The target is a segment of cilia- and flagella-associated protein 70, isoform 3, from a tetrapod. Its binding site consists mostly of beta strands, with adjoining loops and a short stretch of helix.

Target sequence: MEQVPSAGRLVQITVTEGYDLKGFKGDTPVTFIRAEFNQVVLGDSAKITVSPEGSAKYNFTSSFEFNPEGGITSDDLAHKPVFLTVTEVLPKEKKQKEEKTLILGQAVVDLLPLLEVQS

The starting design is a minibinder of 85 residues: SLVTITITFNAKPIEEVDDDDDDDDDDDDEEEEKFRKKNLKVYEKMRKEGKLSPNGFFFLRRTKDENGKIKYTVGPAHVEVEEEN

Modelled complex:
């Protein structure tokens, strides 16, 4: 069993819903979200079909540990955002063995103001 | 302690991002890295210009204009932060 000698902060990021999403060729793309922090993939959401209104309810939670005493400074946070990549999974058009993907967009979450304690 | 960040995002374009670097290779293995580099560049520029919201959240979207040229746009997102002690 592993013990953590100093208290870190567990950061959980939940992406509940995206709005105004458009597929590359169609109005109802199948999409998923990949979360990355510090060049490490935290995880992928389930594949969600975007509604005709342009929304998708991902309800996707990923997490990482943040320990300010462990060497991550405020300056480091300014350069290490969380990336949430929205990727469309394209339907197979021929006898392709693998689905093809296309990045629709990417969200950047600035951790600096979110992880500072403010009154 | 636990910090919970709850995100909803809107992909609606609000502002076109200037793009001096528009040679976009169609190599699938590098597409995510190119997008991440572009997004980080936009993020740093917006921070320097003081255009980031207090929550520092935005969505970089890739689209095609009516001439087929790829454009990058940015739009707002909503972030709620909940902290448990």

The binder's first strand pairs with the target backbone from Leu10 to Tyr19, its third strand runs beside target Gln106 to Asp110, and its helix lies across target Phe83 and Ile103. All structures and binding effects here are computed rather than measured, so they may be mistaken. Mutations are always in the binder, and each design is compared with the parent sequence, the best one up to that point.

What happens with Leu2 to Ile and Glu32 to Lys?

Result: Predicted affinity holds steady, and the parent sequence stays. Ile2 meets target Leu10 and Gln12 just as leucine does. In the helix, reversing the charge at position 32 exchanges one like-charged target neighbour, Glu36, for another, Arg34, which may cancel any benefit.

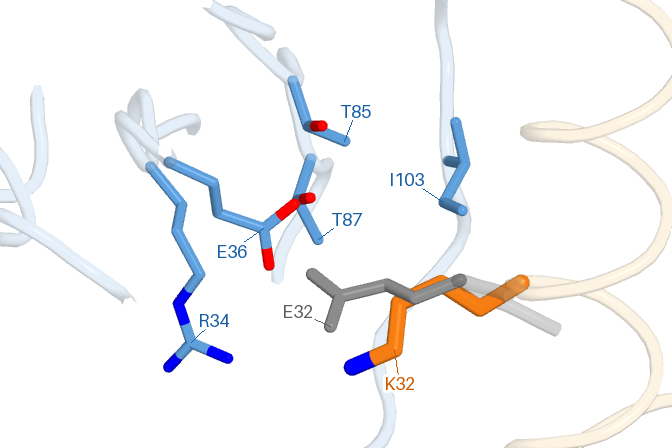
Glu32 to Lys, with the old side chain gray, the new one orange, and target residues including Arg34, Glu36 and Ile103 blue. In every panel, a dashed line is a polar contact in that particular model; the text counts only contacts that most of the models share.

How does a design with Ile7 to His and Arg61 to Asp fare?

Result: Predicted affinity falls. His7 keeps the strand pairing and touches target Leu84 but loses Ile13 and Val15, suggesting that a polar ring suits this greasy patch poorly. Asp61 removes a like charge near target Lys22 but also gives up that contact.

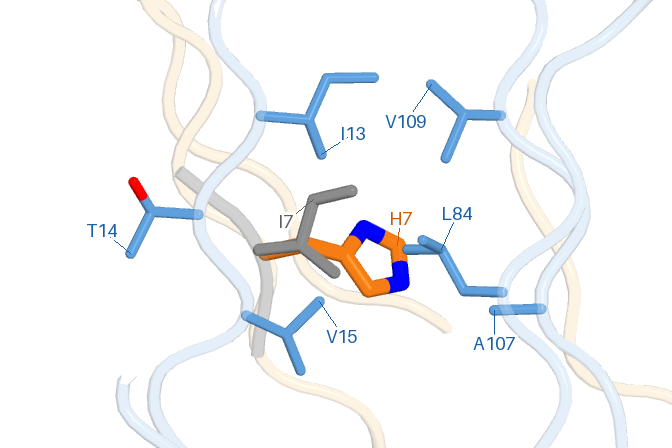
Ile7 to His, with target Ile13, Val15 and Leu84.

What comes of Ser1 to Asn, Arg36 to Leu and Tyr43 to Phe?

Result: There is little change in predicted affinity. Asn1 keeps the backbone bond to target Leu10. The helix gives up its salt bridge to target Glu36 and the tyrosine's hydrogen bonds to target Ala78 and Asp110, so these links look dispensable, though Phe43 may compensate by reaching target Pro81.

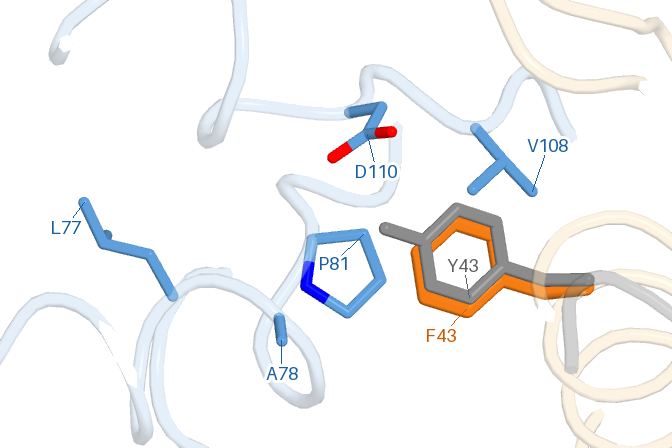
Tyr43 to Phe, with target Ala78, Pro81 and Asp110.

What about Ile5 to Val with Gly56 to Val?

Result: Predicted affinity stays level. Val5, smaller but still hydrophobic, reaches target Ile13 and Leu114 as before. Position 56 loses its backbone bond to target Asp110 at no evident cost.

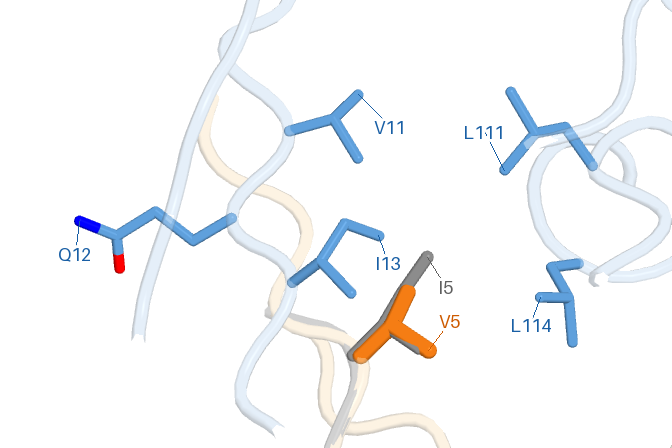
Ile5 to Val, with target Val11, Ile13 and Leu114.

What do Leu2 to Ile, Thr6 to Gln and Leu60 to Met do?

Result: They leave predicted affinity about the same. Position 2 keeps its neighbours, position 6 only grazes the target, and position 60 holds target Gln106 through its backbone, which methionine can do equally well.

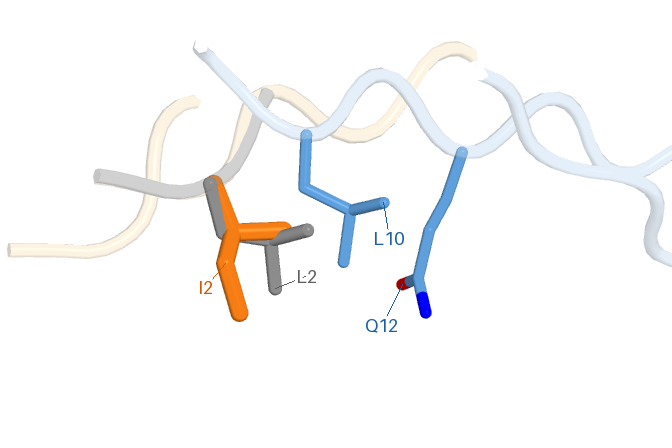
Leu2 to Ile, with target Leu10 and Gln12.

What if Leu2 to Ile comes with Glu32 to Ala and Arg61 to Glu?

Result: Again, predicted affinity hardly moves. Like-charge pairings with target Glu36 and Lys22 disappear, but Ala32 scarcely reaches target Ile103, and binder Arg47 loses its salt bridge to target Asp110. Gains and losses may balance.

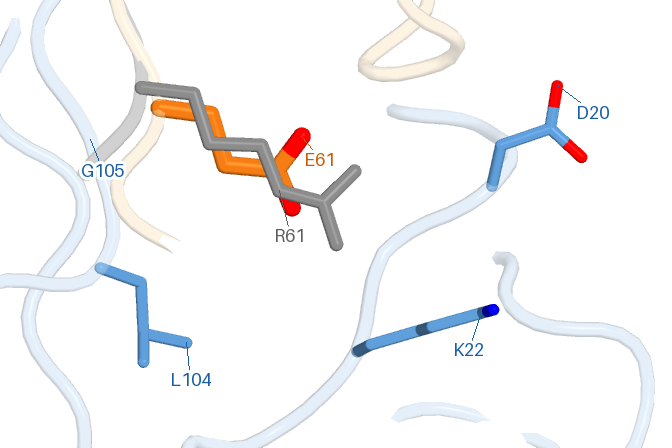
Arg61 to Glu, with target Lys22, Leu104 and Gly105.

What follows from Glu32 to Leu, Phe35 to Ile and Phe58 to Pro?

Result: Predicted affinity rises, and this design becomes the parent sequence. Leu32 offers target Ile103 a hydrophobic partner with no negative charge beside target Glu36, a plausible gain. Ile35 still touches target Ile103 and Gln106, while Pro58 stays against target Val108 but loses the backbone bond in this model. No mutation can be credited alone.

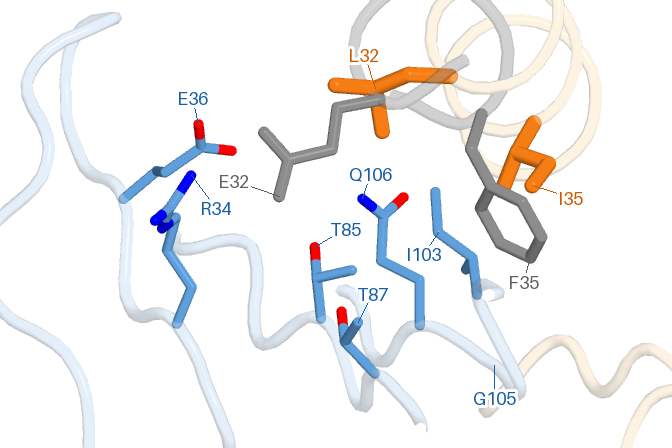
Phe35 to Ile and Glu32 to Leu, with target Glu36, Ile103 and Gln106.

How do Leu32 to Ser, Asn39 to Met and Val81 to Trp compare?

Result: This design's predicted affinity falls. Met39 lacks the hydrogen bonds that asparagine makes to the backbone and side chain of target Gln106, and Ser32 offers target Ile103 less hydrophobic surface. Either could outweigh the new contact between Trp81 and target Pro113.

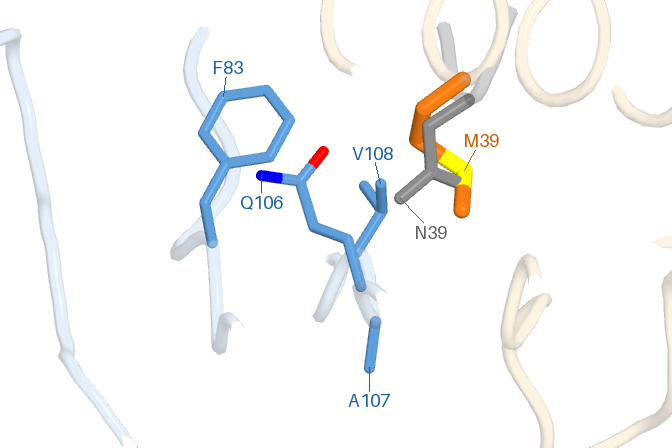
Asn39 to Met, with target Phe83, Gln106 and Val108.

What happens with Phe9 to Arg, Asn10 to Asp and Ile35 to Leu?

Result: Predicted affinity falls. Phe9 fills a largely hydrophobic pocket lined by target Val15, Leu21, Ile33, Tyr58 and Val86. Arg9 loses both the pocket and the local strand pairing, probably because a charge is costly to bury. Asp10 loses the hydrogen bond to target Asp20, and Leu35 slips off target Ile103.

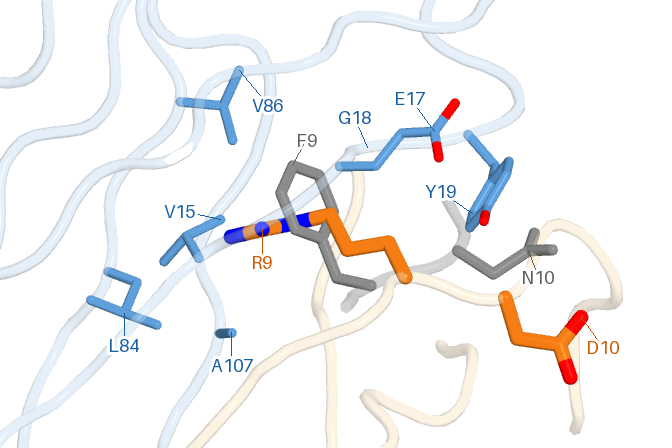
Phe9 to Arg and Asn10 to Asp, with target Val15, Tyr19 and Val86.

What about Lys12 to Leu, Phe57 to Ile and Phe59 to Gln?

Result: Predicted affinity falls sharply. The binder cannot be placed reliably, so its new contacts are unknown. In the parent sequence, Lys12 touches target Asp20 and the two rings cover target Val86 and Gly105 to Val109. Losing that hydrophobic cover is a likely cause.

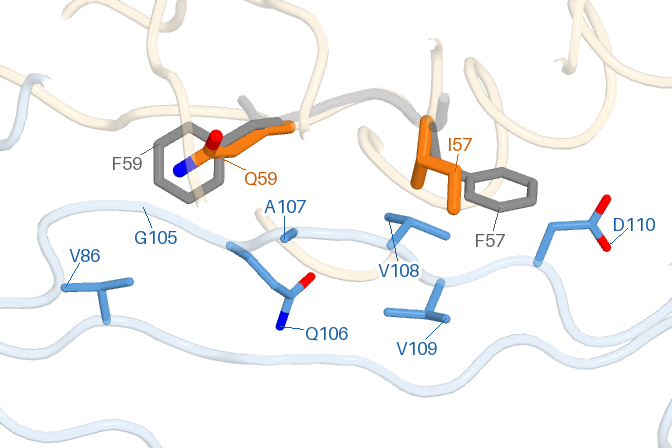
Phe57 to Ile and Phe59 to Gln, with target Val86, Ala107 and Val109.

How does a design with Arg36 to Ile, Phe59 to Tyr and Arg62 to Val fare?

Result: Predicted affinity is essentially unchanged. Tyr59 preserves the ring's contacts, consistent with either aromatic fitting here. Ile36 trades the salt bridge with target Glu36 for contact with target Phe83, and Val62 keeps the backbone bond to target Leu104.

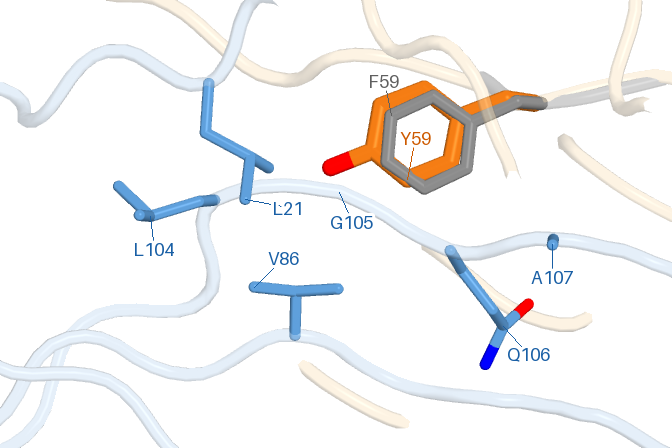
Phe59 to Tyr, with target Val86, Gly105 and Ala107.

What do Thr4 to Phe and Phe9 to His do?

Result: Together they bring a fall in predicted affinity. Phe4 settles against target Thr14, His9 sits outside the pocket, and the first strand slips so that binder Val3 pairs with target Thr14 and leaves Leu10. Either mutation might drive the shift.

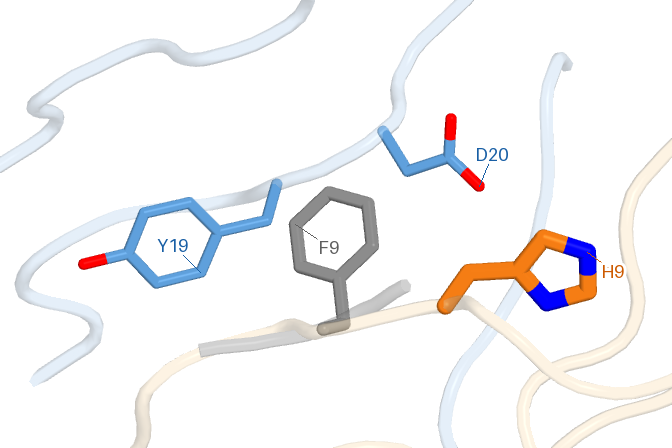
Phe9 to His, with the old binder laid onto the new pose, beside target Tyr19 and Asp20.

What comes of Lys12 to Ala, Leu60 to Phe and Ala77 to Pro?

Result: Predicted affinity falls, which the mutated residues' contacts do not explain. Position 12 still touches target Asp20, position 60 still pairs with target Gln106, and position 77 has no lasting contact. Binder Asn10 does lose its hold on target Asp20, hinting at an indirect effect.

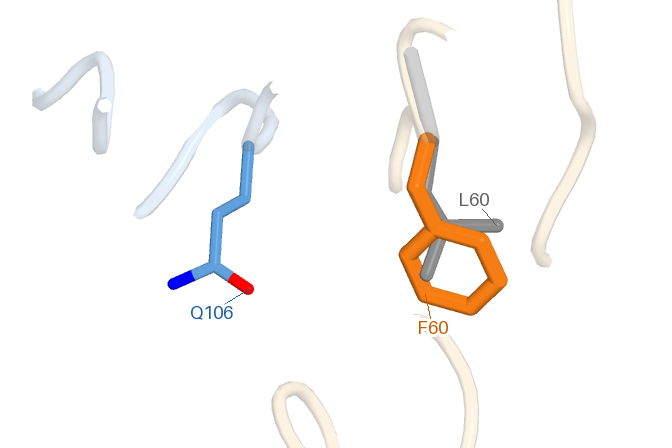
Leu60 to Phe, with target Gln106.

What if the first strand takes Val3 to Thr, Ile7 to Leu and Phe9 to Ile?

Result: No clear change in predicted affinity follows. Thr3 adds a hydrogen bond to target Arg9, and Leu7 retains target Val15 and Leu84. Ile9 fills less of the pocket but preserves the strand pairing, unlike arginine or histidine, so hydrophobic character may matter more here than a ring.

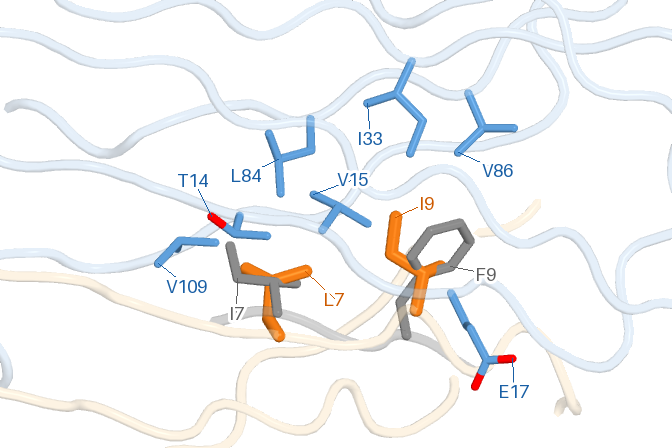
Phe9 to Ile and Ile7 to Leu, with target Val15, Ile33 and Leu84.

What about Glu31 to Gln with Thr63 to Gly?

Result: Predicted affinity rises sharply, making this design the parent sequence. Neither old residue has a lasting target contact, and Gln31 and Gly63 merely brush target Ile103 and Phe24, respectively. These contacts do not explain so large a gain. Removing a charge or freeing the backbone might help the binder settle.

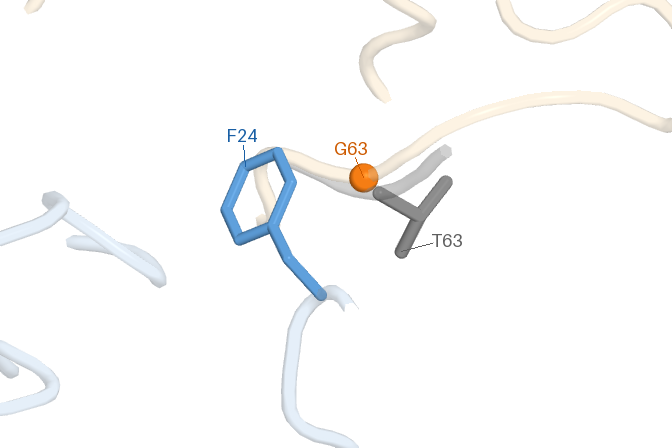
Thr63 to Gly, with target Phe24.

What follows from Ile5 to Thr, Leu32 to Phe and Phe57 to Tyr?

Result: There is a large fall in predicted affinity. Thr5 loses target Val11 and brings a hydroxyl beside target Ile13 and Leu114, while Tyr57 leaves target Val109, Asp110 and Leu114 for Val108. Added polarity in this hydrophobic region may be responsible, though the bulkier Phe32, now reaching target Arg34 and Thr85, could contribute.

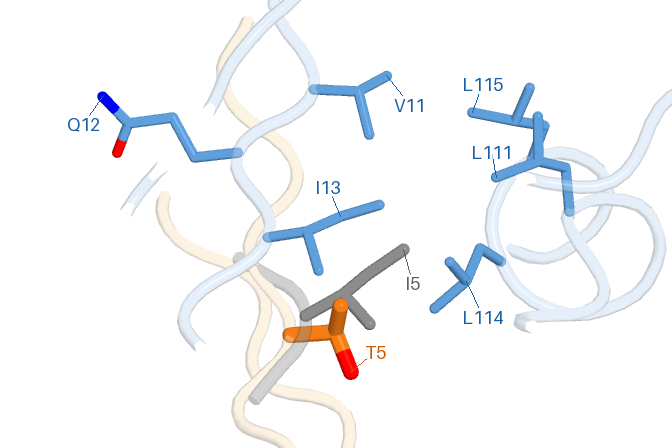
Ile5 to Thr, with target Val11, Ile13 and Leu114.

How do Ile7 to Ala and Phe9 to Ile fare together?

Result: Predicted affinity falls. The strand pairing survives, but position 7 loses target Leu84 and position 9 loses the pocket. Since Ile9 is tolerated alongside Leu7 in an earlier design, shrinking both side chains probably leaves too much space unfilled.

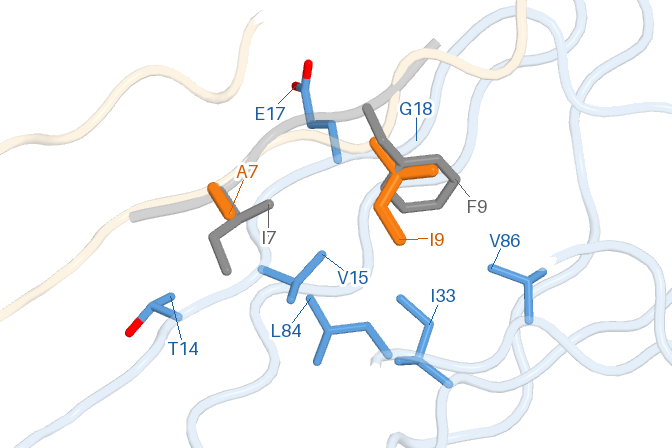
Phe9 to Ile and Ile7 to Ala, with target Val15, Leu84 and Val86.

What happens with Val3 to Thr and Pro58 to Val?

Result: Predicted affinity falls steeply. Thr3 again bonds to target Arg9. Val58 keeps the backbone bond to target Val108 seen in this parent sequence but loses proline's snug contact there, and binder Asn39 loses a hydrogen bond to target Gln106. The earlier tolerance of Thr3 points toward position 58, perhaps through lost rigidity, without proving it.

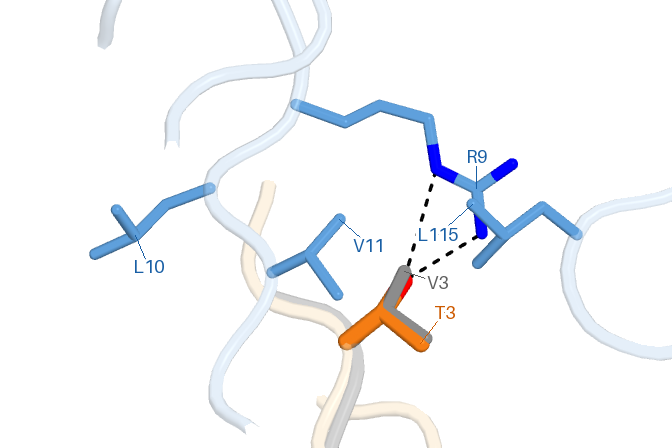
Val3 to Thr, with target Arg9, Leu10 and Leu115.

The best design overall carries Glu31 to Gln, Glu32 to Leu, Phe35 to Ile, Phe58 to Pro and Thr63 to Gly, and its predicted affinity is far above that of the start.

Final sequence: SLVTITITFNAKPIEEVDDDDDDDDDDDDEQLEKIRKKNLKVYEKMRKEGKLSPNGFPFLRRGKDENGKIKYTVGPAHVEVEEEN

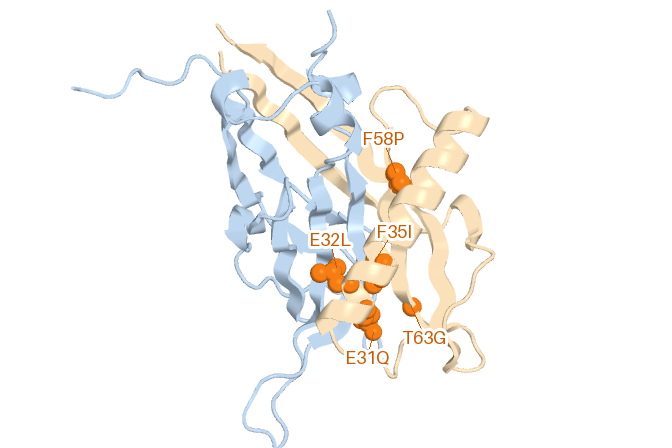
The whole final complex, with the target pale blue, the binder pale orange and the side chains that differ from the start as orange spheres.

For this target, the predictions favor a binder that pairs with both target strands and fills the space between them with hydrophobic side chains. On the binder's first strand, that means Ile or Val at 5, Ile or Leu at 7, and Phe at 9, where Ile is tolerated alongside Leu7. On the third strand, it means Phe57, Pro58 and an aromatic ring at 59. In the helix, the favored arrangement has Leu32 and Ile35 against target Ile103, with Asn39 hydrogen bonding to target Gln106. Binder Gln31 and Gly63 are favored as a pair, for reasons that remain unclear, while the salt bridge from binder Arg36 appears optional. The predictions argue against polar or charged side chains at 5, 7 and 9, shrinking 7 and 9 together, removing both rings at 57 and 59, and giving up the proline at 58.